Side-chain variants of a minibinder against a DUF4087 domain-containing protein

A site built mostly from loops poses a mixed chemical problem: a binder must cover nonpolar surface while compensating for the water it strips from nearby polar groups. The site examined here, on a DUF4087 domain-containing protein from Alphaproteobacteria, sets aromatic rings, prolines and methionines among aspartates and glutamines. All structures and effects on binding were computed, not measured.

Target sequence: MMIRIAILFAAALGTAAHAETRCGWIDNPTPANWWLVDADGEWTIGMQGGYQAPGMDNMPDFSAGEWVETNGYYGYGCACMNVSTDAASMRITRIRSARSLPLRQCRNDRALPRR

Starting minibinder, 75 residues: QSYEEELREMLQAFYEDFKGLLPESRRLVVRWLVRMLKSKGFPPEDVIRLAKEVKAEKEEDREEFVRLLREFLSR

A model of the two together, with the target as the first chain:
């Protein structure tokens, strides 16, 4: 009697970064420091002298939209972004696109921190 | 306030942040500034002219600021 061993070849080979849409507060509170704050937490986009996500050039001038200046020209706004992430490090690992949103969209989202 | 006064104030404010940054962060801040300047419609020639007039304690820091502005404005 031959035992048939079904080798399930795990499709783990599809580890390509997946694009996903994330919407929330886009923070640039100080020079060269960027975060996206959404329902899942605080995602690092860039830190001065440290991590910088690929695709930051795909972000628009958020200050041309609805932008709250908290520190000179730095501050926060509301955005939706098409990104890749690494949840273990809470990092944005690629920015494919981003757009500015009215502040009310983030203010009315109960999953986000109040601002 | 006049168009030139607004641009001077903006350039001076960004320069104050810029001068205290590590080299790689300097590039990121100037890239953001240029994106903002383009979206506001400031002519590149006026940006460079007024950037040369920012108050700077170290001439080499002002020279680097102007150099990076030229680099990103030409893109």
């Amino acid at each position: 009697m031959m035992i048939r061993i079904a080798i399930l070849f795990a499709a783990a080979l599809g580890t390509a970064a997946h694009a996903e849409t994330r919407c929330g507060w886009i923070d640039n509170p100080t020079p060269a420091n960027w975060w996206l704050v959404d329902a899942d937490g605080e995602w690092t986009i860039g830190m001065q002298g440290g991590y910088q996500a690929p695709g930051m050039d795909n972000m628009p001038d958020f200050s041309a939209g609805e932008w709250v200046e908290t520190n000179g020209y730095y501050g926060y706004g509301c955005a939706c972004m098409n990104v890749s992430t690494d949840a273990a490090s809470m990092r944005i690992t690629r920015i494919r696109s981003a757009r500015s949103l009215p502040l009310r969209q983030c203010r009315n989202d109960r999953a986000l921190p109040r601002r | 306030q006049s168009y030139e006064e607004e641009l001077r104030e903006m350039l001076q404010a960004f320069y104050e942040d810029f001068k205290g940054l590590l080299p790689e962060s300097r590039r990121l801040v100037v890239r953001w500034l240029v994106r903002m300047l383009k979206s506001k419609g400031f002519p590149p020639e006026d940006v460079i002219r007024l950037a040369k007039e920012v108050k700077a304690e170290k001439e080499e820091d002002r020279e680097e600021f102007v150099r990076l502005l030229r680099e990103f404005l030409s893109r």

Each candidate was made by editing the best binder so far, called the parent, and was compared with it.

Against the parent, the candidate with L21->M and R31->I was predicted to tie on affinity. In a binder loop, M21 kept the leucine's contact with target Q48 and also reached target P31. On helix 2, I31 gave up the arginine's salt bridge to target D57. Elsewhere, binder L28 gained target M56 and binder V29 lost target P31. Gains and losses may have cancelled, and neither edit was kept.

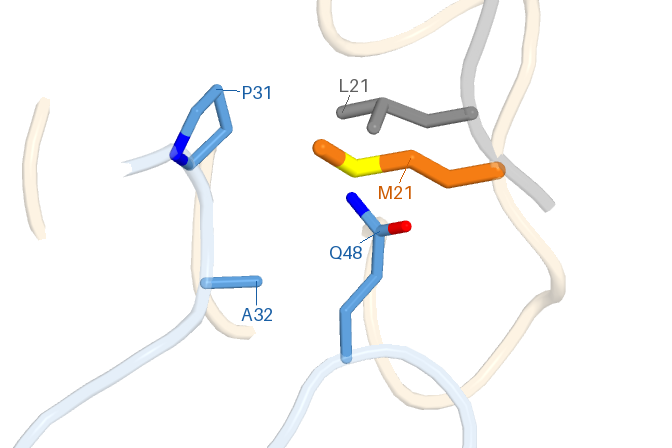
L21->M beside target P31, A32 and Q48, with the old side chain gray, the new one orange and target residues blue. Only one of the repeated predictions is pictured each time, with dashes for its possible hydrogen bonds; the text counts only contacts that most of the models share.

The candidate carrying L22->M and R35->E was modelled as probably a worse binder. Loop residue L22 had only grazed target G49, whereas R35 on helix 2 had lain against target D57 and D61, forming a salt bridge with D57. The candidate could not be placed reliably. Repulsion between glutamate and the aspartates was a plausible cause, although the edits were not separated.

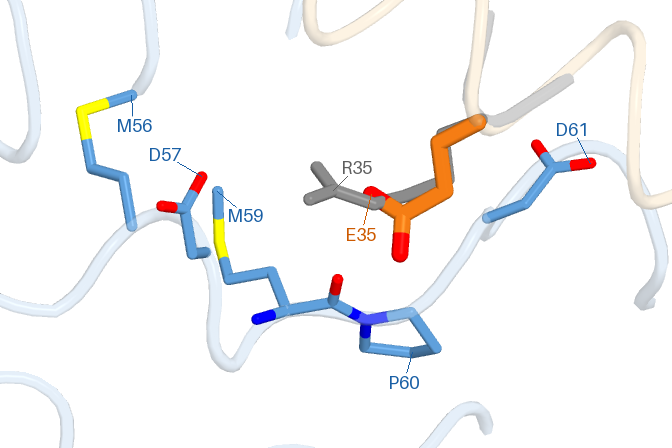
R35->E, overlaid on the parent's pose, near target D57, M59 and D61.

D17->F likely disfavored complex formation in the model. On helix 1, the aspartate had rested against target P31 and hydrogen-bonded to target Y74. No dependable binding geometry emerged, but phenylalanine cannot make that bond, and its ring may have been too bulky for the space.

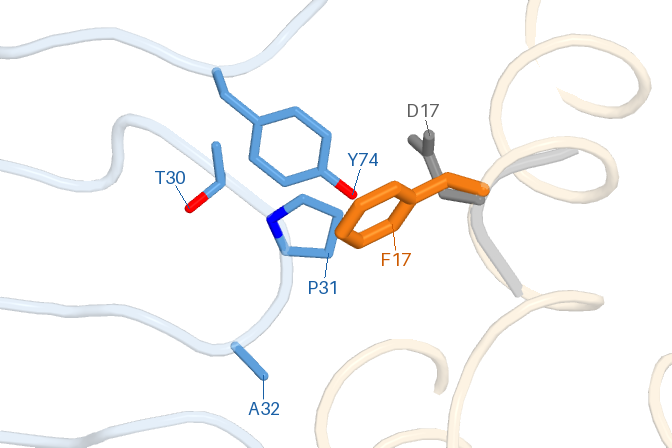
D17->F, overlaid on the parent's pose, near target P31 and Y74.

The candidate with E9->M and W32->M lost to the parent on predicted affinity. E9 on helix 1 had scarcely reached target Y73, while W32 on helix 2 had packed against target W34 and F62. The new contacts were uncertain. Loss of aromatic packing seemed the likelier explanation, though neither edit was tested alone.

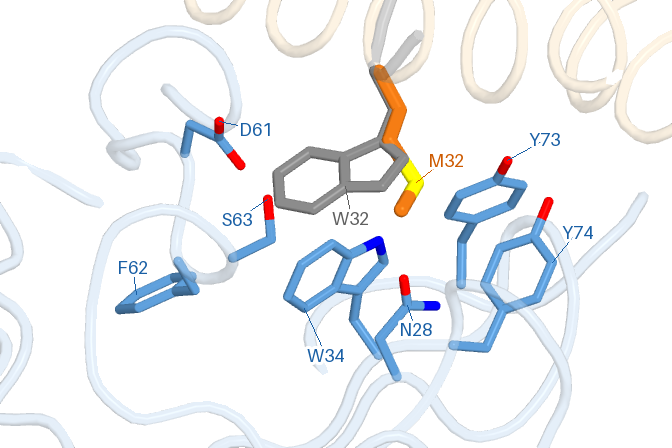
W32->M among target N28, W34, F62 and Y74.

L28->R probably gave a worse binder, according to the prediction. This helix 2 leucine had lain against target Q52, and the arginine candidate had no trustworthy placement. A long, charged side chain may have been hard to accommodate where a compact nonpolar one had fitted.

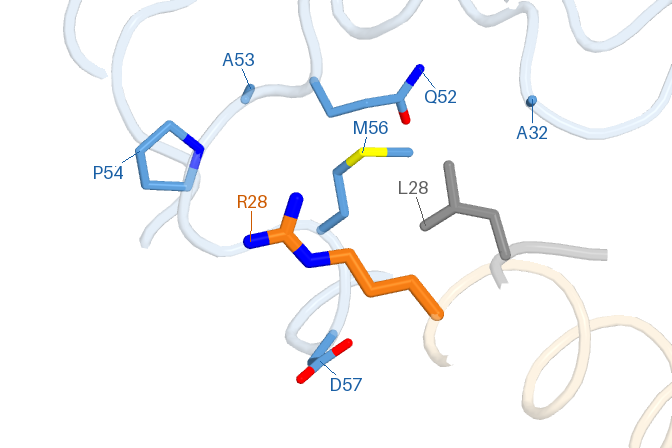
L28->R near target A32, Q52, M56 and D57.

R31->G was predicted to favor complex formation. The edit removed a salt bridge from helix 2 to target D57, and glycine made no steady contact of its own. However, binder R75 at the chain's end now paired with D57, and binder L28 gained contact with target M56. The aspartate had thus changed partners, which had not happened with isoleucine at position 31 and might explain the different outcome. This candidate became the parent.

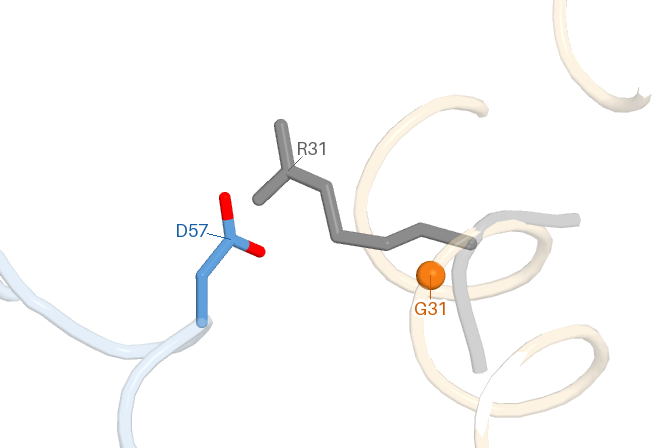
R31->G opposite target D57.

Against this new parent, the E24->K candidate lost on computed affinity. The glutamate on helix 2 had only brushed target Q52, and the lysine candidate could not be positioned with confidence. The contacts did not explain the loss.

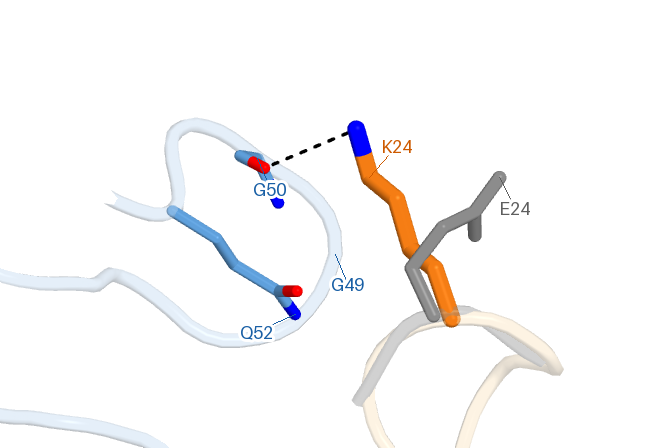
E24->K near target G49, G50 and Q52.

The W32->R candidate was modelled as probably a far worse binder. In the parent, the tryptophan lay against target W34 and Y74. With no reliable structure for the candidate, the cause could only be inferred: this partly aromatic surface may have offered too little compensation for burying a positive charge.

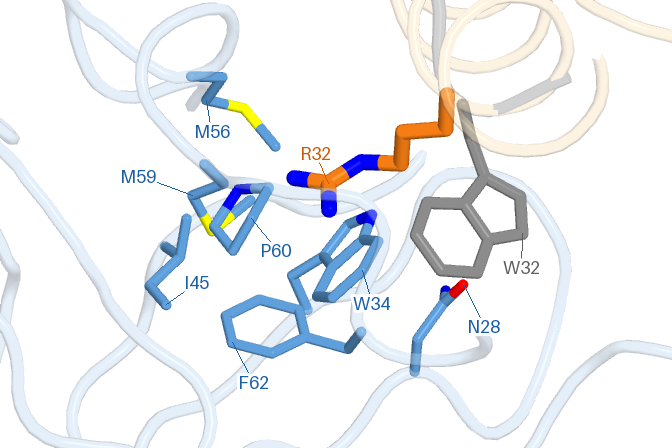
W32->R, overlaid on the parent's pose, near target N28, W34 and F62.

M36->Y was expected to strongly disfavor complex formation. The methionine on helix 2 had fitted against target D61 and Y73, and the tyrosine candidate found no well-defined bound arrangement. A rigid ring may have been unable to occupy space that a flexible, unbranched chain could thread into.

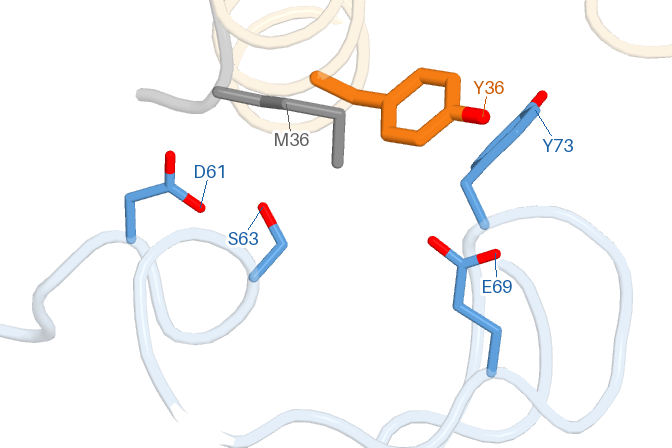
M36->Y near target D61, S63 and Y73.

The F14->T candidate lost heavily to the parent on predicted affinity. The phenylalanine on helix 1 had packed against target Y73. The candidate's placement was uncertain, but a small, polar threonine would probably leave much of that tyrosine ring uncovered.

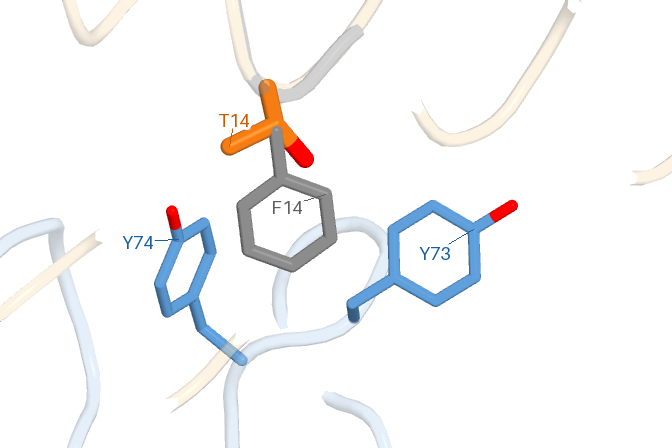
F14->T, overlaid on the parent's pose, beside target Y73 and Y74.

Together, L22->D and L28->V probably gave a far better binder in the model. Loop residue L22 had only skimmed target Q48 and G49, whereas D22 hydrogen-bonded to the G49 backbone, as a carboxylate can with an exposed amide NH. On helix 2, V28 retained the leucine's contacts with target A32, Q52 and M56 using a shorter side chain. Binder W32 also gained a hydrogen bond to target N28. The added polar bonds may have driven the gain, but neither edit could be credited alone. Both were carried forward.

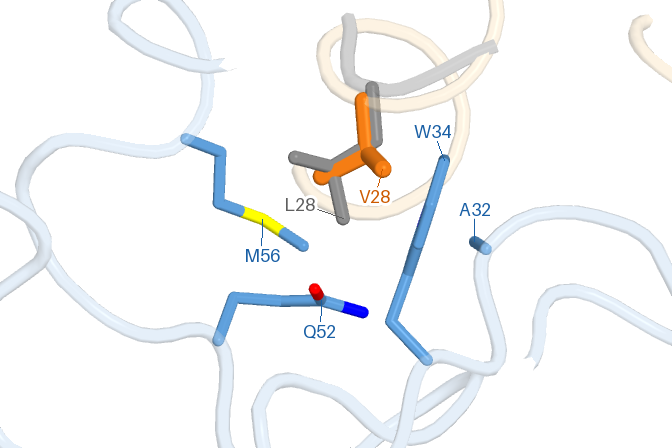
L28->V among target A32, W34, Q52 and M56.

R35->S was computed to strongly disfavor complex formation. The arginine had formed a salt bridge with target D57, hydrogen-bonded to the backbone of target M59 and lain against target D61. Serine hardly reached this loop, and the bond between binder W32 and target N28 also disappeared. In line with the earlier glutamate candidate, the position appeared to need both length and positive charge.

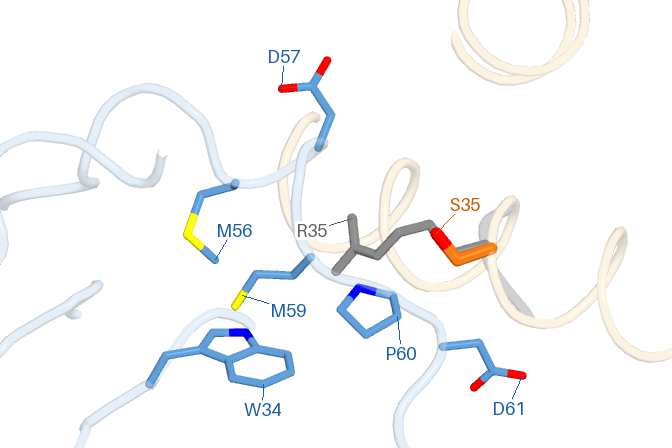
R35->S facing target D57, M59, P60 and D61.

Against the parent, the W32->Q candidate won on predicted affinity. Glutamine preserved the hydrogen bond to target N28 and the packing against target W34, while shedding the tryptophan's contacts with target D61, F62, W67 and Y74. A neutral hydrogen-bonding group may have mattered more than bulk here: methionine lacks a donor and arginine is charged, although both were tried in earlier parents. The edit was retained.

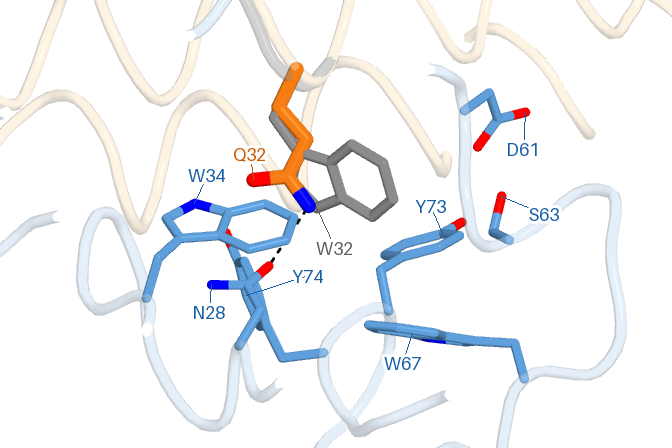
W32->Q among target N28, W34, D61, W67 and Y74.

The candidate with L21->R and R35->H was predicted to be a far worse binder. Binder L21 had contacted target Q48, and binder R35 had engaged target D57 and the M59 backbone. No convincing complex was obtained. Histidine, shorter and mostly uncharged, would be a poor substitute in that salt bridge, but the new charge at position 21 could also have contributed.

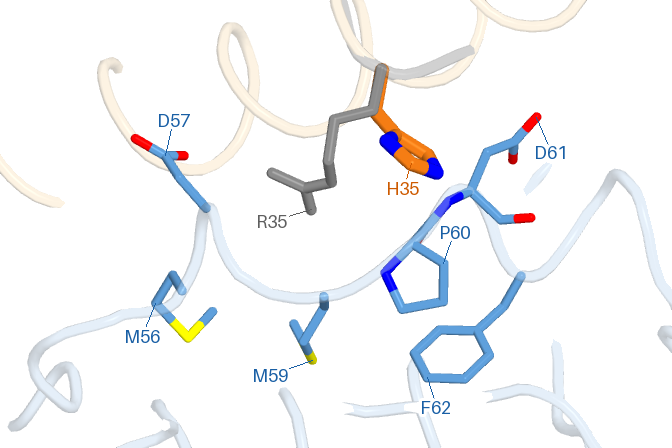
R35->H, overlaid on the parent's pose, near target D57, M59 and D61.

M36->K likely left complex formation unaffected in the model. Lysine kept the contacts with target D61 and Y73 and added a hydrogen bond to target S63. Its flexible chain apparently fitted where tyrosine had not, while the cost of desolvating its charge may have offset the new bond. The parent was unchanged.

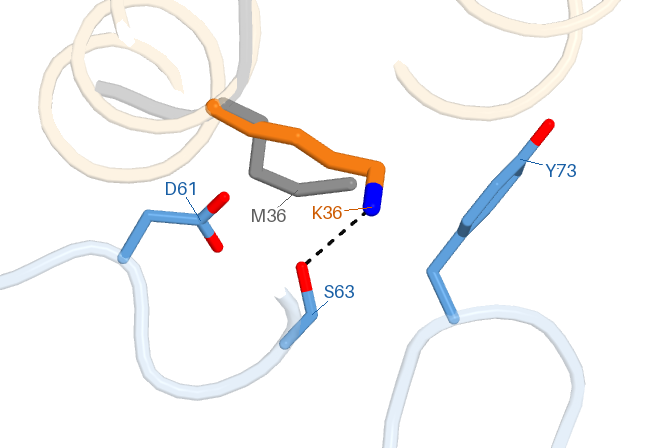
M36->K beside target D61, S63 and Y73.

The F72->Y candidate tied with the parent on computed affinity. On helix 4, either ring made only glancing contact with target D57, so the added hydroxyl seemed to find no useful partner. The edit was not adopted.

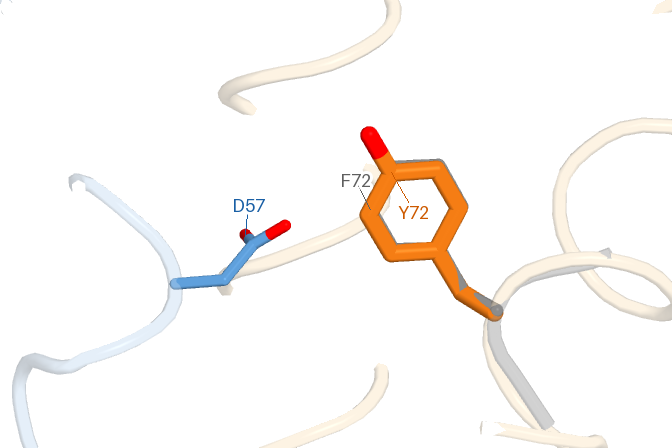
F72->Y near target D57.

E9->M with S39->N was modelled as probably a neutral change. Binder position 9 stayed at the fringe of target Y73. On helix 2, N39 lost the serine's hydrogen bond and packing with target D61, only grazing that residue and target A64, and binder Q32 lost its packing against target W34. The contacts did not explain why these losses were tolerated. Neither edit was kept.

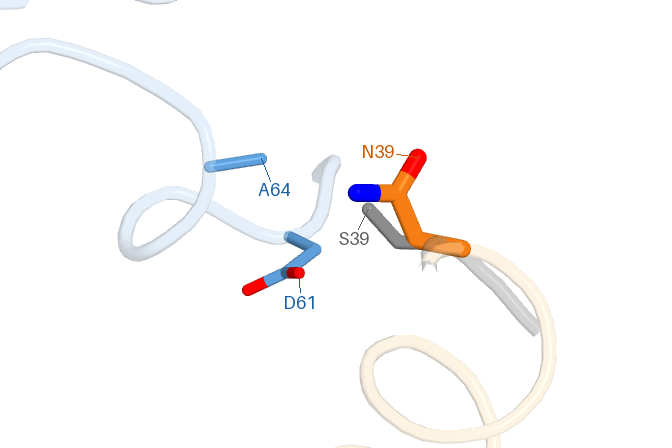
S39->N near target D61 and A64.

The best design overall carried L22->D, L28->V, R31->G and W32->Q. It had a confidently modelled interface and was predicted to bind far better than the starting design.

Final sequence: QSYEEELREMLQAFYEDFKGLDPESRRVVVGQLVRMLKSKGFPPEDVIRLAKEVKAEKEEDREEFVRLLREFLSR

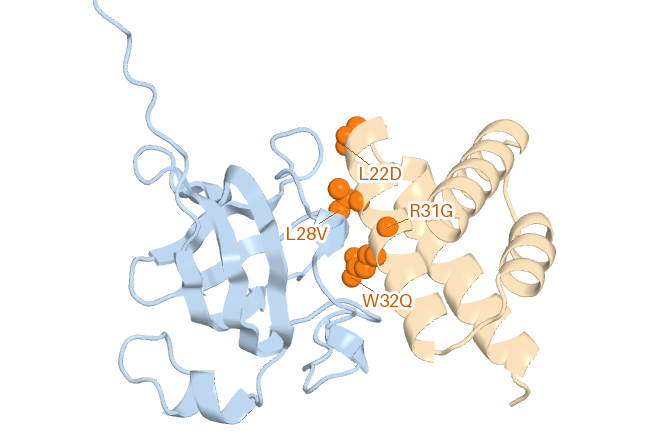
The final complex, with the target pale blue, the binder pale orange and side chains that differ from the start shown as orange spheres.

The predictions favored a binder that engaged this target through helices 1 and 2 and the loop between them. On helix 1, they favored an aromatic F14 against target Y73, flanked by binder M10 and A13, and a small hydrogen-bond acceptor, D17, for target Y74. Loop residue D22, bonded like binder S25 to the target G49 backbone, was favored jointly with a compact, nonpolar V28 against target A32, Q52 and M56.

Further along helix 2, the preferred residues were glycine at 31, with binder R75 taking up target D57, a neutral amide at 32 for target N28 and W34, and arginine at 35 for target D57 and the M59 backbone. Position 36 suited a flexible methionine or lysine, while positions 9, 39 and 72 appeared tolerant of the edits tried. The predictions argued against a small polar residue at 14, aromatic rings at 17 or 36, lysine at 24, arginine at 28 or 32, and short or acidic replacements for the arginine at 35.